# Replacing residues in an antibody Fv against an Arm DNA-binding domain

The target is an Arm DNA-binding domain-containing protein from Pseudomonadota.

Target sequence: MLTDKACRQAKGVEKPYKLSDARGLYLYVTPTGFRSWRWKYRFAGKEKRLTFGPYPDITLAKAREQRDDAA

Starting Fv, numbered sequentially along each chain: VH: DVKLQESGGGSVKLGGSLKLSCVVSGFTFSEYNMSWVRQTPEKRLELVAVIYHDGKRKYYPDNVKGRFTISRDNAENTLYLQMSSLKSEDTALYYCARFMLRSPVIAYWGQGTSVTVSS VL: DIQLTQSPASLAVSLGQRATISCRASQSVTFDNVQMLHWYQHKPGQPPKLLIKYAKFLNSGVPARFSGSGSGTDFTLNIHPVEEEDTATYYCQHVREYPYTFGGGTKLEIK

Folding the sequences together gives this model.
Amino acid sequence: MLTDKACRQAKGVEKPYKLSDARGLYLYVTPTGFRSWRWKYRFAGKEKRLTFGPYPDITLAKAREQRDDAA
Amino acid sequence: DVKLQESGGGSVKLGGSLKLSCVVSGFTFSEYNMSWVRQTPEKRLELVAVIYHDGKRKYYPDNVKGRFTISRDNAENTLYLQMSSLKSEDTALYYCARFMLRSPVIAYWGQGTSVTVSS
Amino acid sequence: DIQLTQSPASLAVSLGQRATISCRASQSVTFDNVQMLHWYQHKPGQPPKLLIKYAKFLNSGVPARFSGSGSGTDFTLNIHPVEEEDTATYYCQHVREYPYTFGGGTKLEIK
């Protein structure tokens, strides 16, 4: 599970990467340091993805709330 | 208490060189990406360089690439812009600028240092 | 390169009324469903001041009478009610991809 410290300290590097929370929520980190919330889930046997907005404007707590509401 | 203080501006002839400095305080400099942004006499804003926190990744738009070099000395809390082969189009007020922590959002700007390129 | 076109170039608004400033991008500035566009206020003799992040998120310390909206290529900064201290030039900036570019500015005067 993510902590708020890990989200805040995530650095942009040459390639984008993700930091996973739980139940399909993760923070996507681009090379510029831009961070956005993504949610991976399955629907009708297919993997789908939603986005919940930028970090830190959308907090970890708010992103978890949106994940749970969408589930 | 974030402070950015530019210096090194002045008048210079076409083709000349000038080095700008920006001394910073009130934050852990080595954690932040930095940039130089200029305001032209026509009041247009232009990004002229970006340097990442590690001091290695850099970006320059095409109109200054090869003529400008951004660098940082994290131990001295100082950002630099080395300008060479200066053109009349480089006449501007040059701002030292800091991004938000790990974000492509410029939130803090200095007062600027003026550069005039004359024939 | 993505170009930003602001309109109007200048406007005069009565104290207490609404100012509406438009910014149009030559191509979408959306990434990951986030609008990669910011708004700045610039008063002569002062550095630019960040107002709005990602089209709609108010920066800390900015009064709630400032707001932003839009998506894709069309964006709006609203100031309501306008106050005398709002006399400034306003710039939009995108950060969708390099080069990060600014709009040409909109000069607001309070009559």

All structures and outcomes here are computed predictions, untested by experiment.

## Round 1: VL F57W

VL Phe57, in CDR-L2, rests against target Pro54, Asp57 and Ile58. Which way does predicted affinity move with F57W?

Prediction: Downward. Tryptophan keeps Asp57 and Ile58 but loses Pro54, perhaps because its larger ring fits less snugly.

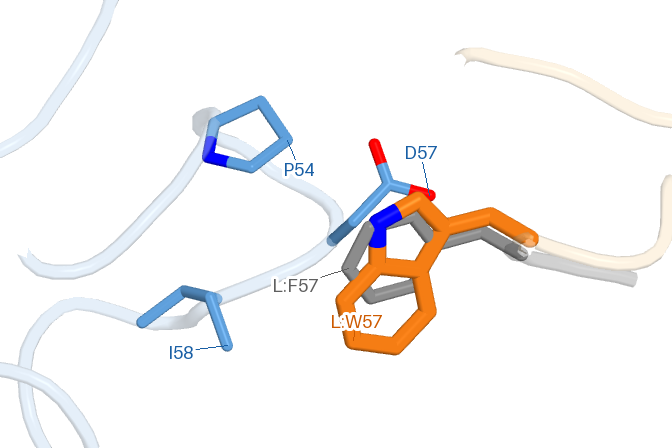
VL F57W beside target Pro54, Asp57 and Ile58, with the old side chain gray, the new one orange and target residues blue. These views use one predicted model apiece and draw its polar contacts as dashes; some don't hold up in repeat predictions, and the text doesn't count them.

## Round 2: VL F57L

Does modelled binding get worse or better when F57L puts leucine on that same patch?

Prediction: Worse, most likely. Leucine touches only target Asp57 and seems too small to span the patch.

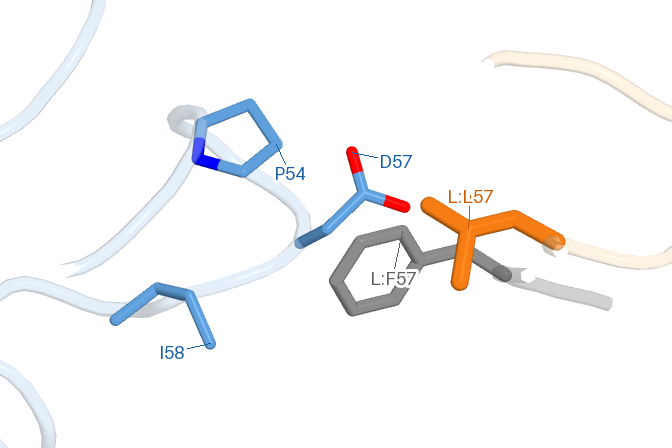
VL F57L with target Pro54, Asp57 and Ile58.

## Round 3: VH Y52F and VL Y100W

VH Tyr52 lies against target Thr32, which VL Tyr100 only grazes. If built, would the Y52F/Y100W variant be expected to outbind the working design?

Prediction: Most likely, yes. Both new rings contact Thr32. Elsewhere, VH His53 meets target Lys11, and a hydrogen bond to target Arg35 passes from the VH Arg102 backbone to VH Ser103. Better enclosure of Thr32 may explain the gain, though neither replacement can be credited alone. Both enter the working design.

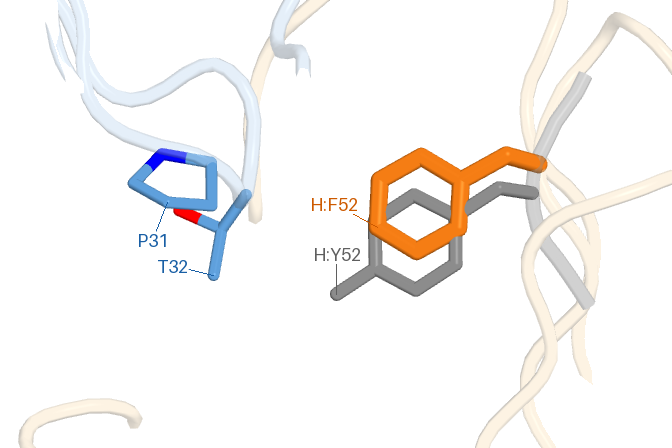
VH Y52F with target Pro31 and Thr32.

## Round 4: VL M36K

VL Met36, in CDR-L1, touches target Phe34. Is M36K a predicted improvement in binding?

Prediction: No, a large step backward. No reliable bound structure emerges. Burying a charge beside this hydrophobic ring is probably costly.

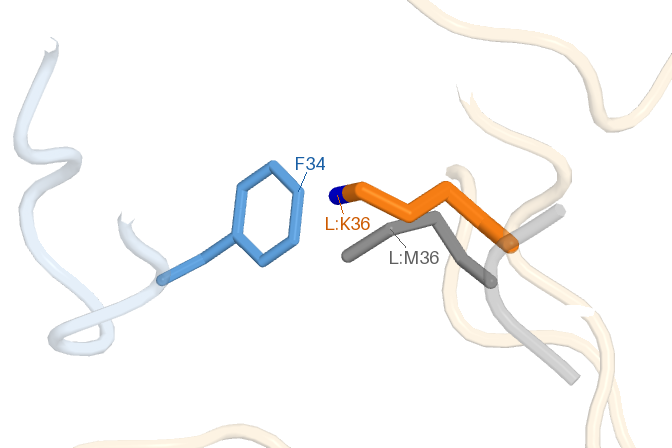
VL M36K with target Phe34.

## Round 5: VL F57M

VL Phe57 still covers target Pro54, Asp57 and Ile58. In which direction does F57M move computed affinity?

Prediction: Sharply downward. Methionine reaches Pro54 and Asp57 but misses Ile58. A flexible chain may substitute poorly for a flat ring, though the contacts hardly explain so large a drop.

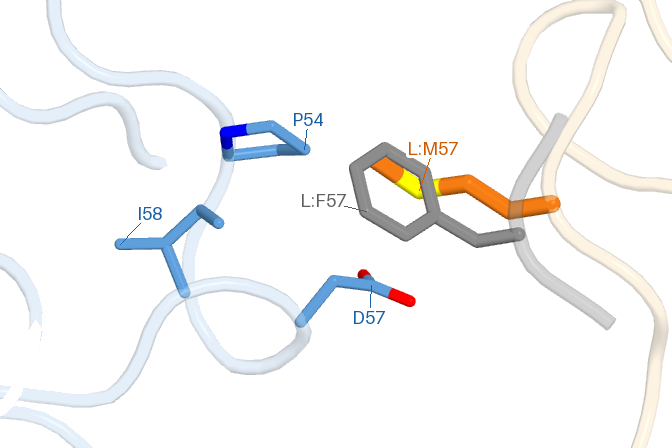
VL F57M with target Pro54, Asp57 and Ile58.

## Round 6: VH S103Y and VL D32S

VH Ser103 hydrogen-bonds to target Arg35. VL Asp32 forms a salt bridge with target Arg38 and hydrogen bonds with Ser36 and Thr51. Is predicted binding worse or better with S103Y and D32S?

Prediction: Much worse, most likely. The complex cannot be modelled with confidence. Lost charge at VL 32, crowding at VH 103, or both could be responsible.

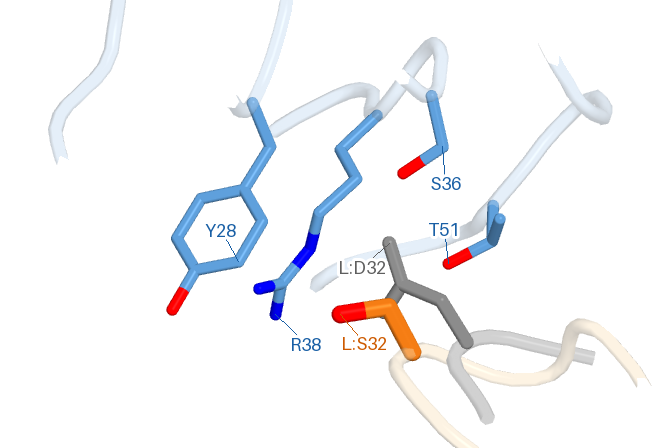
VL D32S with target Tyr28, Ser36, Arg38 and Thr51.

## Round 7: VH R57K

VH Arg57, in CDR-H2, hydrogen-bonds to the target backbone at Gly12 and Pro31 and lies along Val13 and Glu14. Would R57K beat the working design in modelled binding?

Prediction: Probably not; it would fall short. Lysine loses both bonds and merely brushes Val13, Glu14 and Pro31. The charge is unchanged, so arginine's reach and forked hydrogen-bonding tip probably matter.

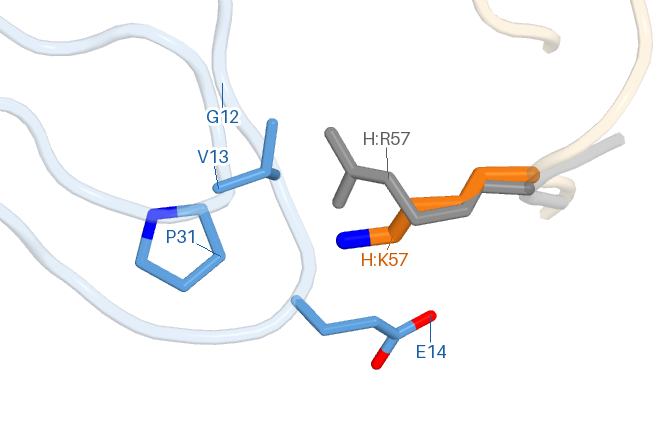
VH R57K with target Gly12, Val13, Glu14 and Pro31.

## Round 8: VH P104I

VH Pro104, in CDR-H3, sits against target Phe34. Does P104I improve expected binding?

Prediction: No, it is a major setback. The binding arrangement becomes uncertain. Isoleucine is also nonpolar, which suggests that proline's compactness or its restraint of the loop is what counts.

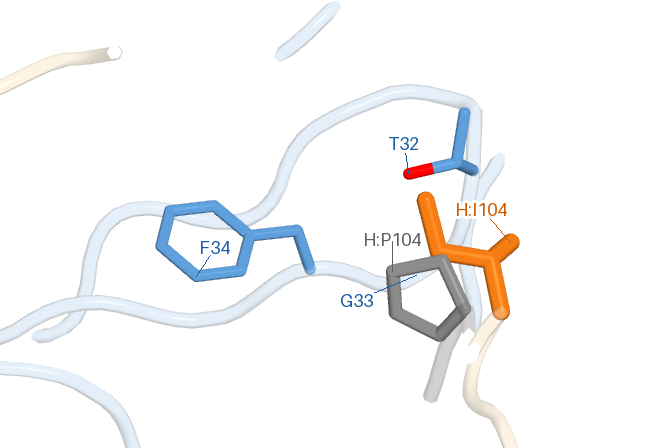
VH P104I laid onto the earlier design's pose, with target Thr32, Gly33 and Phe34.

## Round 9: VH L101Q and VH P104Y

VH Leu101 touches target Arg8, and its backbone hydrogen-bonds to Arg35; VH Pro104 meets target Phe34. Where does predicted affinity go with L101Q and P104Y?

Prediction: Far downward. There is no dependable structure to inspect. Losing proline may suffice, as in round 8, but glutamine's share is unknown.

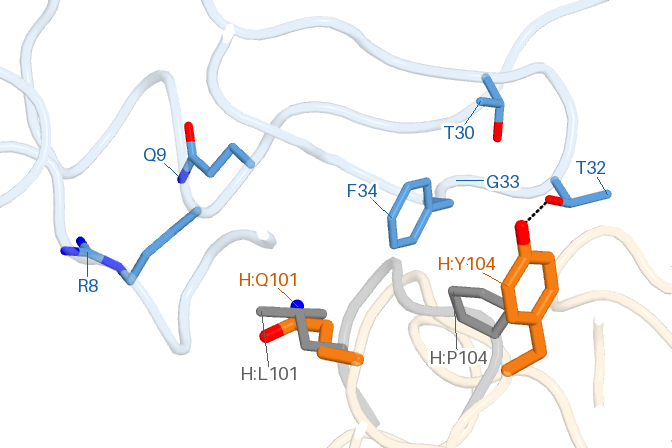
VH P104Y and VH L101Q with target Arg8, Gln9, Thr30 and Thr32 through Phe34.

## Round 10: VH P104W

Does computed binding worsen or improve when P104W alone replaces the VH proline facing target Phe34?

Prediction: It most likely worsens greatly. Tryptophan leaves Phe34 for target Thr32, touching it and hydrogen-bonding to its backbone. VH Ser103 loses its bond to target Arg35, and VL Phe31 loses target Tyr28. The bulky ring appears to disturb a fit that proline supports.

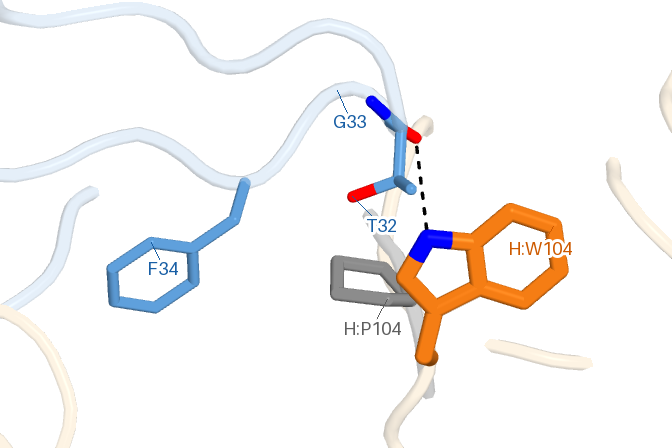
VH P104W with target Thr32, Gly33 and Phe34.

## Round 11: VL F31Y

VL Phe31, in CDR-L1, nestles among target Tyr28, Thr30 and Phe34. Would an F31Y variant be expected to bind more tightly than the working design?

Prediction: Probably not; it would fall far short. Tyrosine loses Tyr28. Neighbouring VL Asp32 gives up target Ser36 and its packing against Arg38, while gaining a salt bridge to Arg49 and a hydrogen bond to Thr51. Accommodating the added hydroxyl may shift the loop.

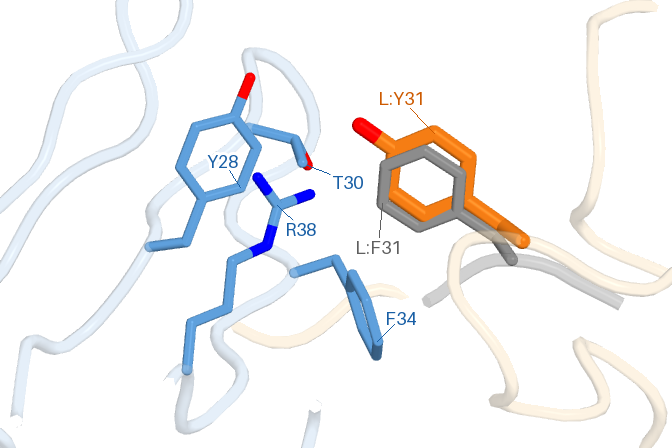
VL F31Y with target Tyr28, Thr30, Phe34 and Arg38.

## Round 12: VH R57S and VH R102Y

VH Arg57 bonds to the target backbone at Gly12 and Pro31, while VH Arg102 presses against target Lys11, another positive charge. Are R57S and R102Y together a predicted improvement?

Prediction: No, they are on par, and neither is kept. Serine makes no lasting contact, while tyrosine lies against target Gln9 and Lys11. Relief of charge repulsion may offset the loss of VH Arg57's bonds.

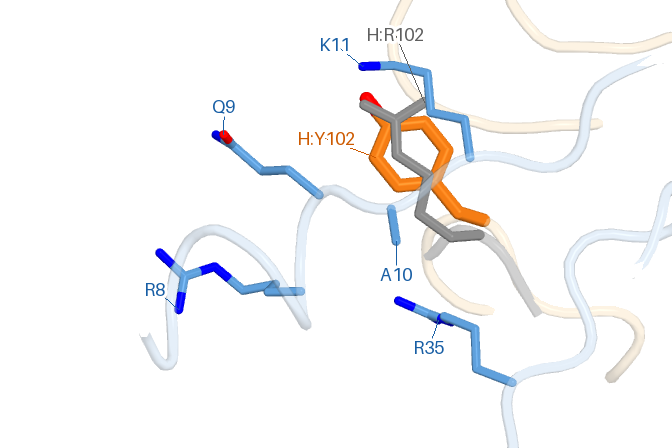
VH R102Y with target Arg8 through Lys11 and Arg35.

## Round 13: VH F52M

VH Phe52, in CDR-H2, leans on target Thr32. Which way does modelled affinity shift with F52M?

Prediction: Downward. Methionine only skims target Pro31 and Thr32. An aromatic ring probably gives this turn a broader, firmer surface.

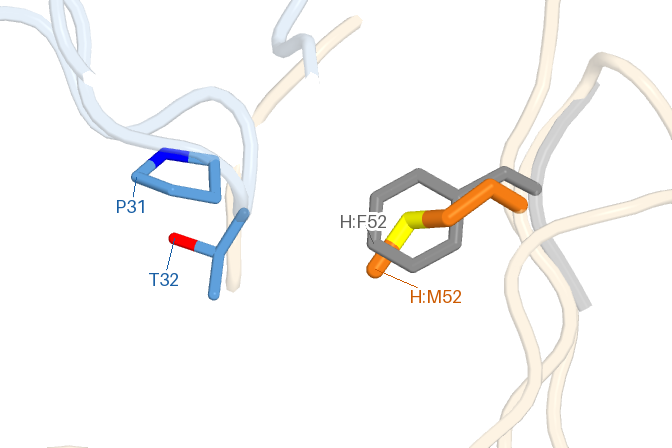
VH F52M with target Pro31 and Thr32.

## Round 14: VH L101K and VL W100F

The VH Leu101 side chain contacts target Arg8, and VL Trp100 contacts target Thr32. Do L101K and W100F make predicted binding worse or better?

Prediction: Far worse, most likely. Lysine keeps the backbone bond to target Arg35 but loses Arg8, and phenylalanine scarcely reaches Thr32. VH Ser103 also loses its bond to Arg35. Added positive charge near Arg8 and the smaller ring could each contribute.

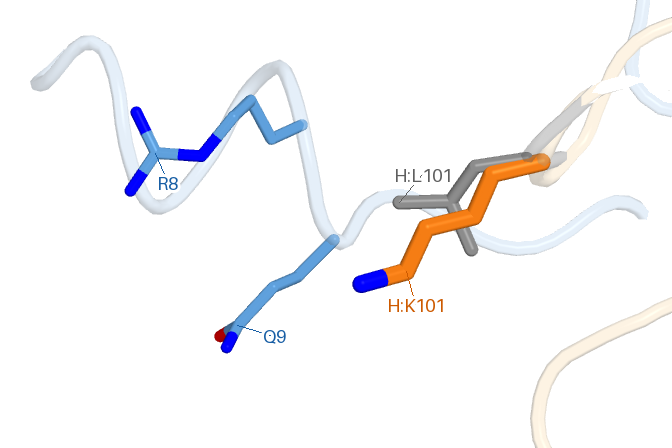
VH L101K with target Arg8 and Gln9.

## Round 15: VH R102N

VH Arg102, in CDR-H3, remains against target Lys11. If made, would R102N surpass the working design in expected binding?

Prediction: Most likely, yes. Asparagine touches target Ala10 and Lys11 and hydrogen-bonds to Lys11 and the Arg8 backbone, while its own backbone bonds to target Arg35. Exchanging a repelling charge for a neutral polar partner plausibly explains the gain. R102N joins the working design.

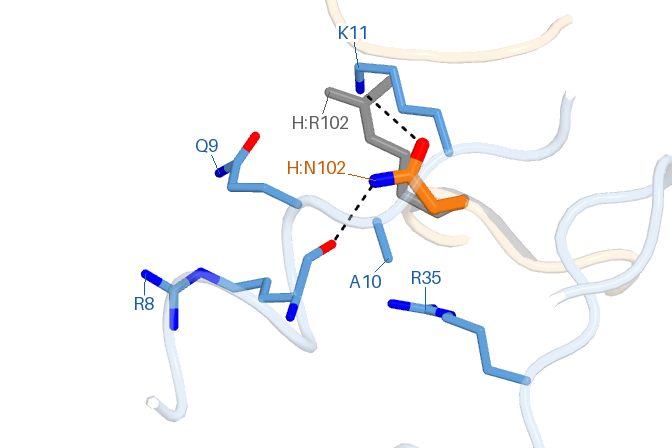
VH R102N with target Arg8 through Lys11 and Arg35.

## Round 16: VH S103V and VL D32E

VH Ser103 hydrogen-bonds to target Arg35, and VL Asp32 engages target Ser36, Arg38 and Thr51. Is S103V with D32E an improvement in computed binding?

Prediction: No, a long step backward. Valine touches Arg35 but lacks the bonding hydroxyl, and VH Leu101 loses its Arg35 bond too. Glutamate forms salt bridges with target Arg38 and Arg49 but abandons Ser36 and Thr51. Lost hydrogen bonds probably outweigh the extra charge pairing, though the two replacements' effects cannot be separated.

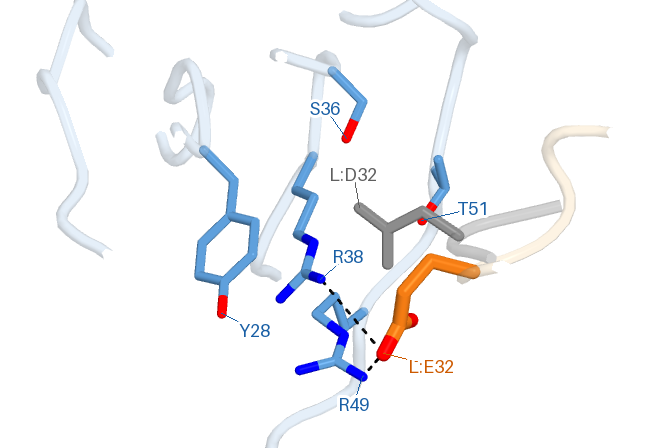
VL D32E with target Tyr28, Ser36, Arg38, Arg49 and Thr51.

## What this target wants from a binder

The best design carries VH Y52F, VH R102N and VL Y100W, and is predicted to bind far better than the starting Fv.

Its sequence: VH: DVKLQESGGGSVKLGGSLKLSCVVSGFTFSEYNMSWVRQTPEKRLELVAVIFHDGKRKYYPDNVKGRFTISRDNAENTLYLQMSSLKSEDTALYYCARFMLNSPVIAYWGQGTSVTVSS VL: DIQLTQSPASLAVSLGQRATISCRASQSVTFDNVQMLHWYQHKPGQPPKLLIKYAKFLNSGVPARFSGSGSGTDFTLNIHPVEEEDTATYYCQHVREYPWTFGGGTKLEIK

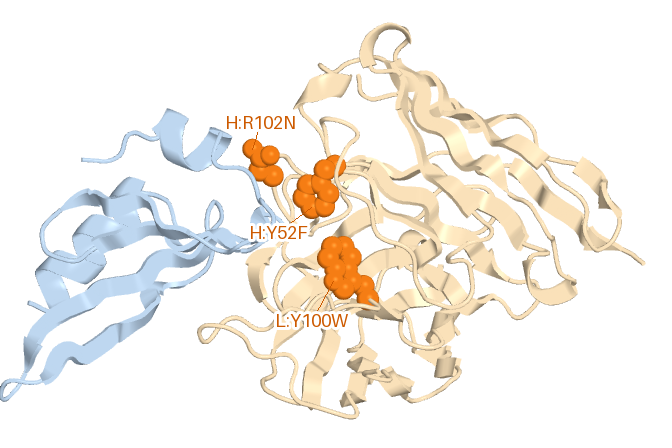
The whole final complex, with the target pale blue, the binder pale orange and side chains that differ from the start as orange spheres.

The predictions favor closely fitted, largely nonpolar side chains around target Phe34: VH Pro104 and VL Phe31 and Met36, alongside the unvaried VL Val34 and Tyr54. They favor aromatic rings at target Thr32, supplied by VH Phe52 and VL Trp100, and phenylalanine at VL 57 to span target Pro54, Asp57 and Ile58.

Among polar contacts, they favor neutral VH Asn102 beside target Lys11 and long VH Arg57 reaching the target backbone. Short, acidic VL Asp32 near target Arg38, small VH Ser103 at target Arg35 and nonpolar VH Leu101 at target Arg8 also look worth keeping, although that evidence comes from paired replacements.

The predictions disfavor positive charge beside target Phe34 or Lys11, replacing VH Pro104, and trading interface rings for flexible chains. Even a conservative change, such as one hydroxyl added to VL Phe31, can carry a large predicted cost.